# Side-chain replacements in a minibinder for a YCII-related protein

The target is a bacterial YCII-related domain-containing protein, or possibly one domain of it.

Target sequence: MERGSRANPLHGGCDMKIFIWRHSKLYSSWSMFDEPHVYRDNYLQAEIVVLAGSPEEALELIGEDPQWNKEELRRIAPRVVELDQPAVVSKQIHFG

Its binding site combines a helical patch around Met32 and Phe33 with loops bearing Lys25, His37 and the stretch from Arg40 to Leu44. The 65-residue minibinder meets it through its second and third helices and their connecting loop.

Starting binder: SMILARIRYLIRKAEKYGAKASAYLLTRAYDAVRNGEAPSDEKVMAYLERMEESLNRVIARKLAQ

The two are predicted to dock like this:
Amino acid sequence: MERGSRANPLHGGCDMKIFIWRHSKLYSSWSMFDEPHVYRDNYLQAEIVVLAGSPEEALELIGEDPQWNKEELRRIAPRVVELDQPAVVSKQIHFG
Amino acid sequence: SMILARIRYLIRKAEKYGAKASAYLLTRAYDAVRNGEAPSDEKVMAYLERMEESLNRVIARKLAQ
């Protein structure tokens, strides 16, 4: 009752989530020659953070920029952050 | 080998233009091929084509500045 009835009926963004795709070629579990290539240029790390109602909507938004390869992003499970509770959305530490 | 020579060429090209991500990834590929860890010559060549295309885009942008 509390979250469902209040989150959805009156607010178009209540079903919105944060989708985070991240691929690191520095700390990848993928085989080097088979790993995803999610951005047109060579990268060591790539991250894209999208506010959307679904992963499919998020990928369509990403695909508006042709430098991103949404089909390669489909090979990576995004982290999904619900907007219904406090959470750390992102943390990044760059050593060196 | 021809593959290793191609990778060395691409590493030097990446270093010349300051393309650090390309240089790192190509060095990693060089070591894998040298150590016999690559899956096939065909897959390595396809990988190198993609890497070179990306590297050439970076170089073109730098030269246009």

All structures and binding outcomes here come from computation, not measurement. Each candidate carries replacements in the binder and is compared with the reference, the best design so far.

## The charged edge and the hydrophobic patch

K43Y with R57L seems to diminish predicted affinity. Binder position 43, on the third helix, only grazes target Phe33 and Asp34 with either side chain. Further along, Leu57 still packs against target Arg40 but gives up arginine's hydrogen bond to that residue's backbone and its salt bridge with Asp41. These losses may outweigh the relief of like-charge repulsion.

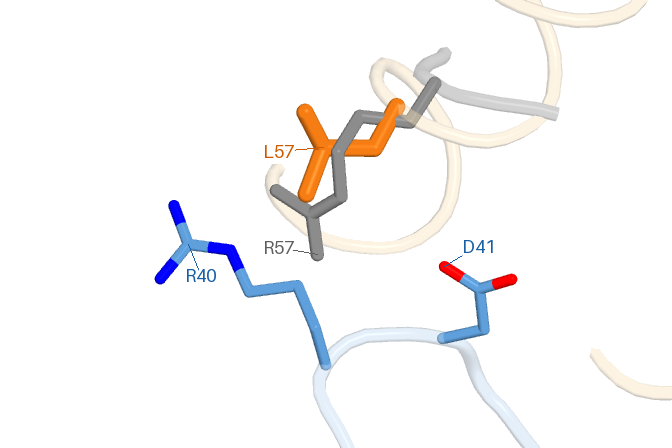
R57L beside target Arg40 and Asp41, with the old side chain gray, the new one orange and target residues blue. Each close-up shows one of several predicted models, with close polar atoms joined by dashes; the discussion ignores those that don't recur across predictions.

The candidate combining A29V and A32Y, on the second helix, behaves in the model much like the reference, which is retained. Val29 adds target Met32 to its contact with Phe33, while Tyr32 touches both, as alanine did. The extra bulk appears tolerated but unrewarded.

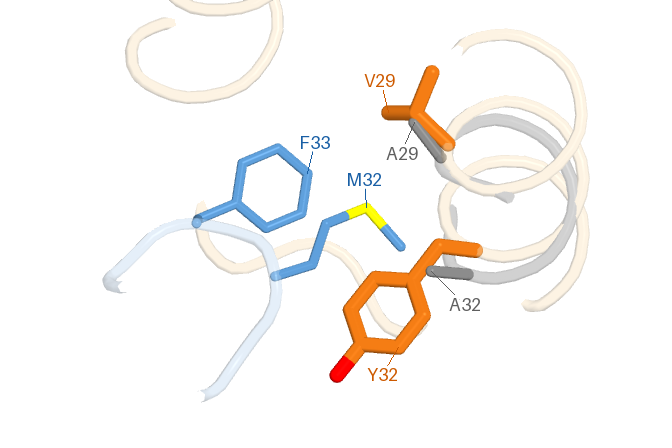
A29V and A32Y with target Met32 and Phe33.

## Around target Asn42

A21G is expected to weaken binding. Ala21, on the binder's second helix, rests against target Tyr43 and Leu44, whereas glycine scarcely reaches Leu44. Removing the methyl group probably costs hydrophobic contact, and glycine also tends to destabilize helices.

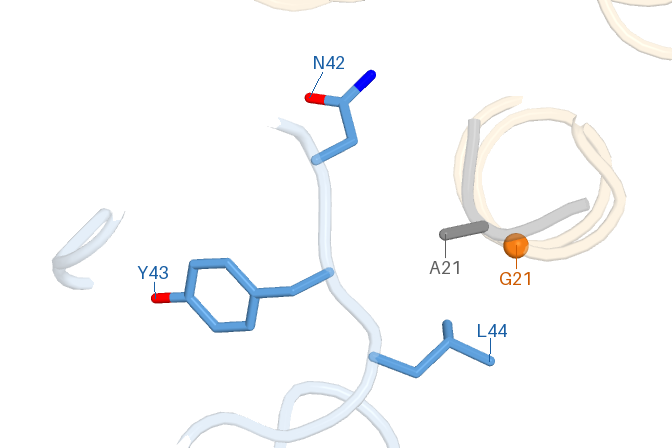
A21G with target Asn42, Tyr43 and Leu44.

After K43R and M51Q, modelled binding moves downward. Arg43 gains a salt bridge with target Asp34. On the same helix, Met51 packs against target Asn42 and hydrogen-bonds to it through the binder backbone; glutamine exchanges this arrangement for a side-chain hydrogen bond. The new polar contacts apparently do not compensate.

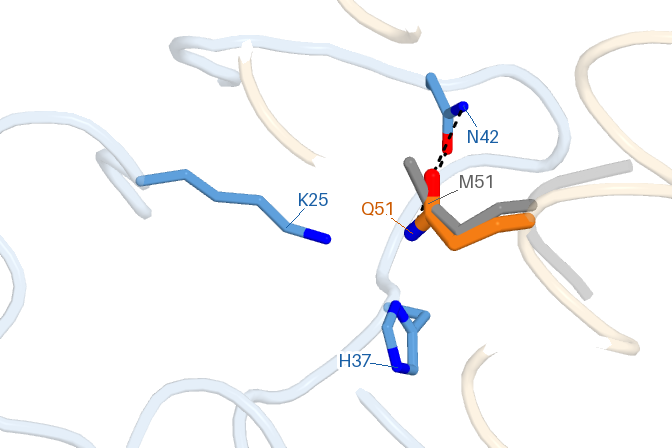
M51Q with target Lys25, His37 and Asn42.

If we introduce S22T with M51Q, the prediction is looser binding. Thr22 preserves serine's hydrogen bond to target Asn42, and Gln51 bonds as before, but binder Ser54 loses its packing on Asp41 and Asn42 and a hydrogen bond to the latter. Suspicion falls on Gln51, common to both candidates, though it is never tested alone.

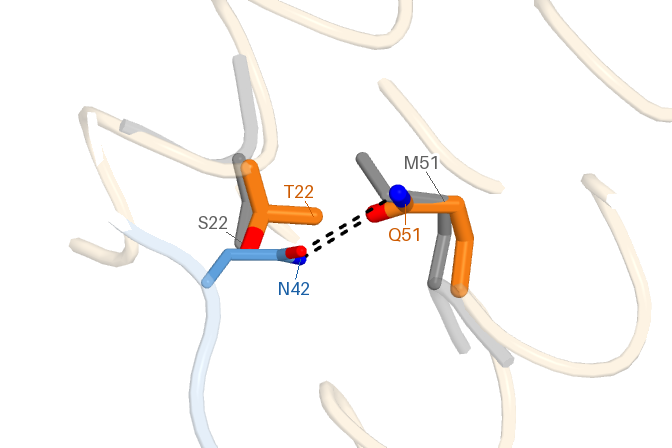
S22T and M51Q with target Asn42.

## The flanks of the site

Predicted binding under Y24H and R57F is improved, and this candidate becomes the reference. His24, on the second helix, keeps tyrosine's contacts with target Leu26 and Leu44. Phe57 packs on target Arg40 without charge repulsion, and binder Val58 reaches Asp41, although arginine's polar bonds and Ser54's hydrogen bonds to Asn42 disappear. Leu57 also removed the charge, so an aromatic face may suit Arg40 better, but the differing companion replacements prevent a firm attribution.

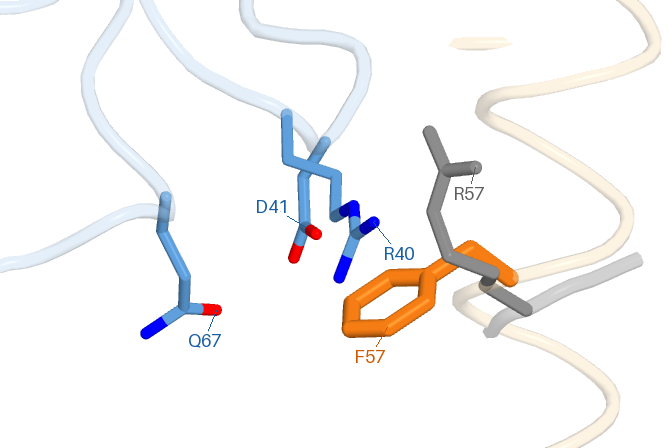
R57F with target Arg40, Asp41 and Gln67.

L25I seems to lower affinity in the model. Both isomers pack on target Lys25 and Leu44, so the contacts do not explain the decline.

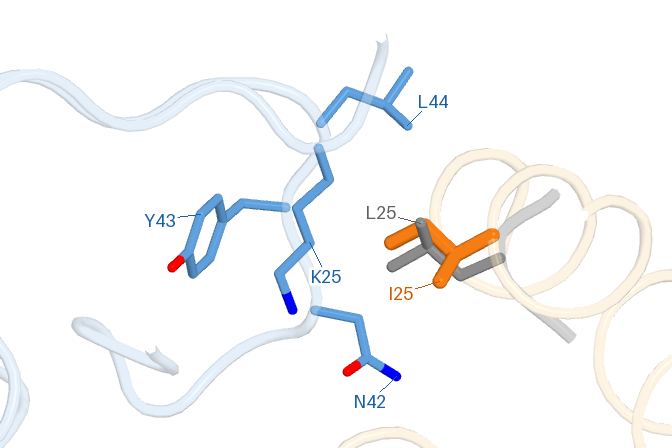
L25I with target Lys25, Asn42, Tyr43 and Leu44.

The candidate bearing A32K and F57R is predicted to be a compromised binder. Lys32 retains alanine's contact with target Phe33 but brings charge to a hydrophobic patch. Arg57 again places like charge beside target Arg40, now without bridging to Asp41. Either could outweigh binder Ser54's recovered hydrogen bonds to Asn42.

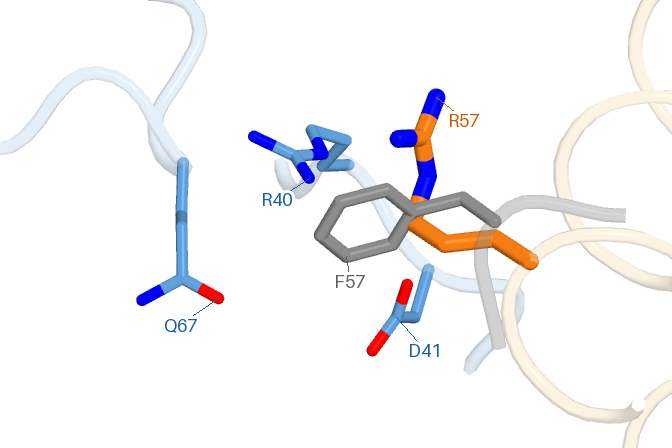
F57R with target Arg40, Asp41 and Gln67.

A21M with F57E is expected to weaken binding greatly. Met21 keeps contact with target Leu44 but loses Tyr43. Glu57 packs on target Arg40 and adds a salt bridge, yet charge pairing does not rescue the candidate, perhaps because acidic Asp41 lies next door.

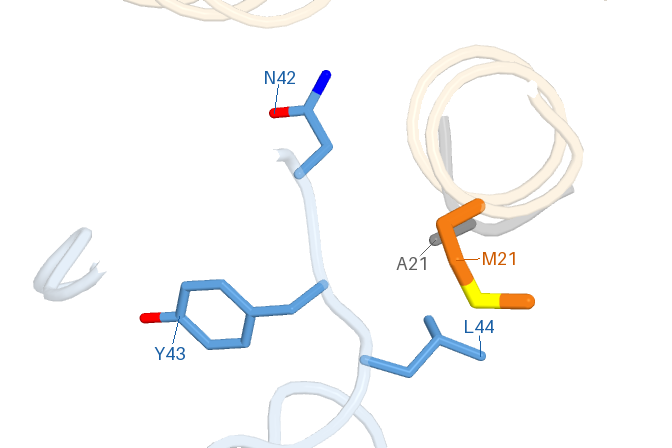
A21M with target Asn42, Tyr43 and Leu44.

## Target Phe33 and its surroundings

After A38M, computed binding moves neither appreciably up nor down, and the reference stands. Ala38, in the binder's loop, packs on target Phe33, while methionine only brushes it, suggesting that this contact contributes little.

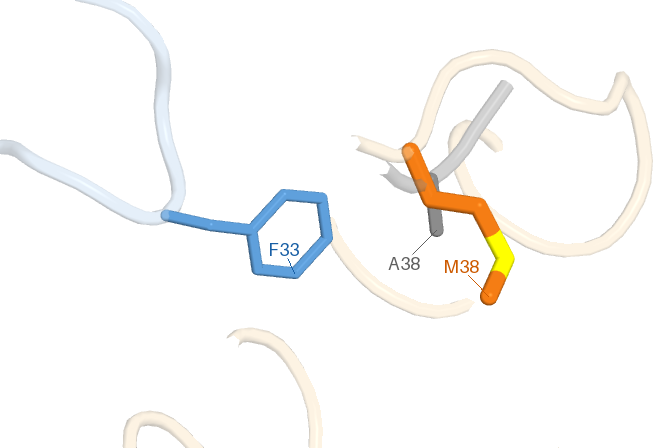
A38M with target Phe33.

If we introduce V44T and R50E, the model shows much looser binding. Both third-helix positions largely lose their packing, Val44's on target Phe33 and Arg50's on target His37. Threonine puts a hydroxyl where a methyl suited the aromatic ring, and glutamate is shorter than arginine and oppositely charged. Their shares of the loss cannot be separated.

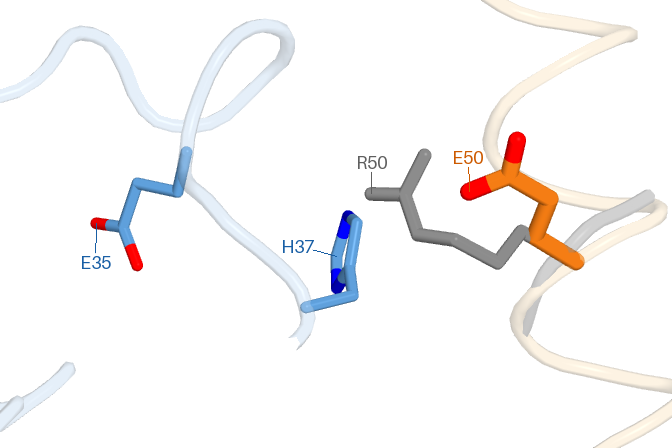
R50E with target Glu35 and His37.

Modelled binding under L25M and A38F is impaired. Met25 keeps target Lys25 but trades Leu44 for Asn42, while Phe38 packs on Phe33 as alanine did. Together with L25I, this suggests that leucine's particular shape suits position 25, although Phe38 may contribute.

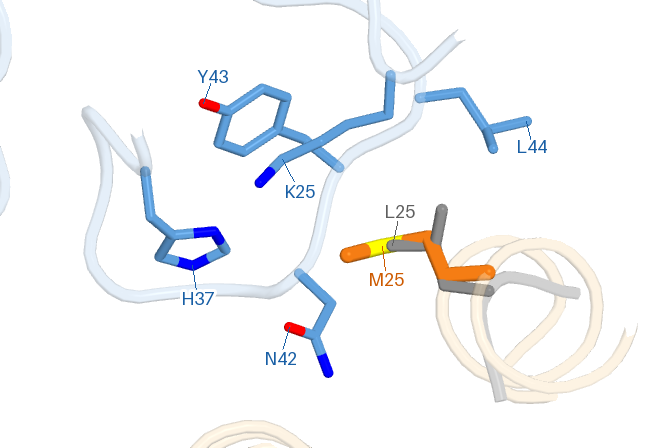
L25M with target Lys25, His37, Asn42, Tyr43 and Leu44.

Y47F with R61S seems to cut predicted affinity sharply. Phe47 maintains tyrosine's packing on target Phe33, but Ser61, near the end of the third helix, makes no lasting target contact. Losing Arg61's salt bridge with target Asp41 is the likelier cause, though the missing tyrosine hydroxyl may matter too.

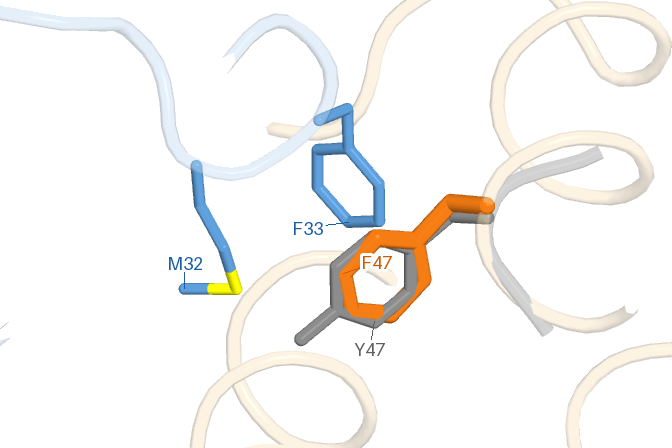
Y47F with target Met32 and Phe33.

## The two helices against the target loops

The M51T candidate behaves as an improved binder in the model and becomes the reference. Thr51 gives up methionine's packing on target Asn42 but, unlike glutamine, keeps the backbone hydrogen bond. Binder Leu25 now reaches Asn42, and Tyr47 reaches target Met32. The smaller side chain plausibly lets its neighbours settle closer.

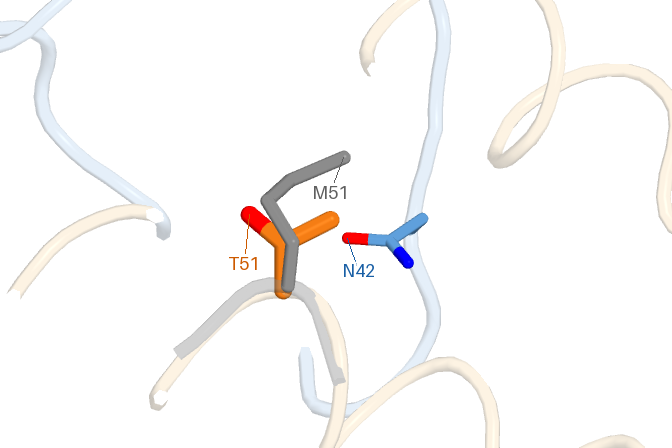
M51T with target Asn42.

A21I with A32V is expected to improve binding, and both are carried into the reference. Ile21 adds target Asn42 to alanine's contacts with Tyr43 and Leu44, and Val32 adds Ser28 and Ser29 to Phe33. Binder Arg28 and Pro39 also gain packing on target Ser28 and Trp30, respectively, while a few contacts lapse, including binder His24's with Leu26. Compact, branched side chains may fill these spaces better than alanine, though neither replacement is isolated.

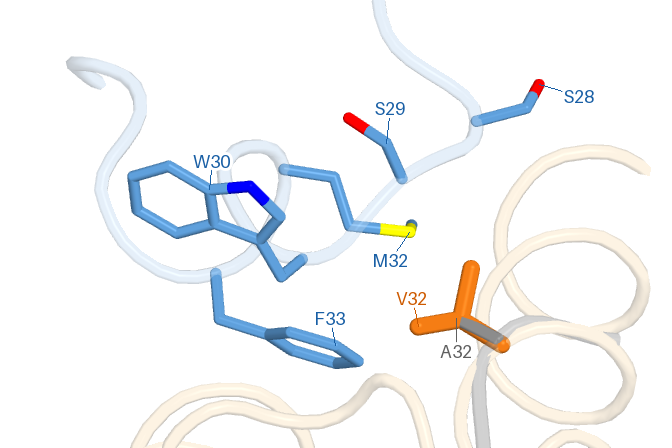
A32V with target Ser28, Ser29, Trp30, Met32 and Phe33.

After A38V and S54L, predicted binding moves steeply downward. No reliable bound arrangement emerges, so the new contacts are unknown. In the reference, Ala38 hardly meets target Phe33, whereas Ser54 hydrogen-bonds to the Arg40 backbone and packs on Asp41 and Asn42. Leucine may crowd this polar spot, but that remains conjecture.

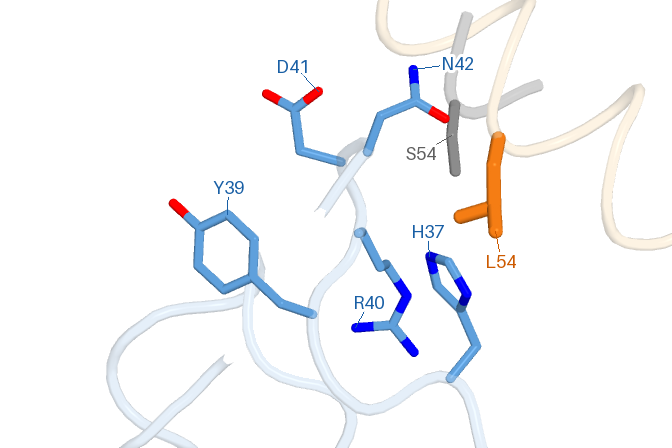
S54L with target His37, Tyr39, Arg40, Asp41 and Asn42.

## What the target favors

The best design carries A21I, Y24H, A32V, M51T and R57F. It is predicted to bind far better than the start, through a confidently modelled interface.

Final binder: SMILARIRYLIRKAEKYGAKISAHLLTRAYDVVRNGEAPSDEKVMAYLERTEESLNFVIARKLAQ

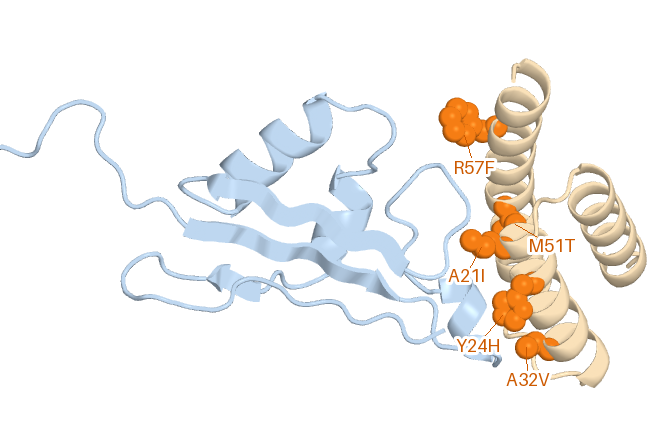
The final complex, with the target pale blue, the binder pale orange and side chains that differ from the start as orange spheres.

The predictions favor compact hydrophobic side chains on the binder's second helix: Ile21 and Leu25 against target Leu44 and Asn42, and Val32 beside target Phe33. Binder Pro39, Val44 and Tyr47 complete the cover of Phe33, while position 38 appears peripheral.

Around target Asn42, they favor small polar residues, namely binder Ser22, Thr51 and Ser54. At the charged edge, the preferred arrangement sets binder Phe57 against target Arg40, Arg61 against Asp41 and Arg50 against His37.

The predictions argue directly against Gly21 and Ile25 in the binder. On the weaker evidence of paired replacements, they also disfavor methionine at 21 or 25, lysine at 32, threonine at 44, glutamate at 50, glutamine at 51, bulk at 54, charge at 57 and the loss of Arg61.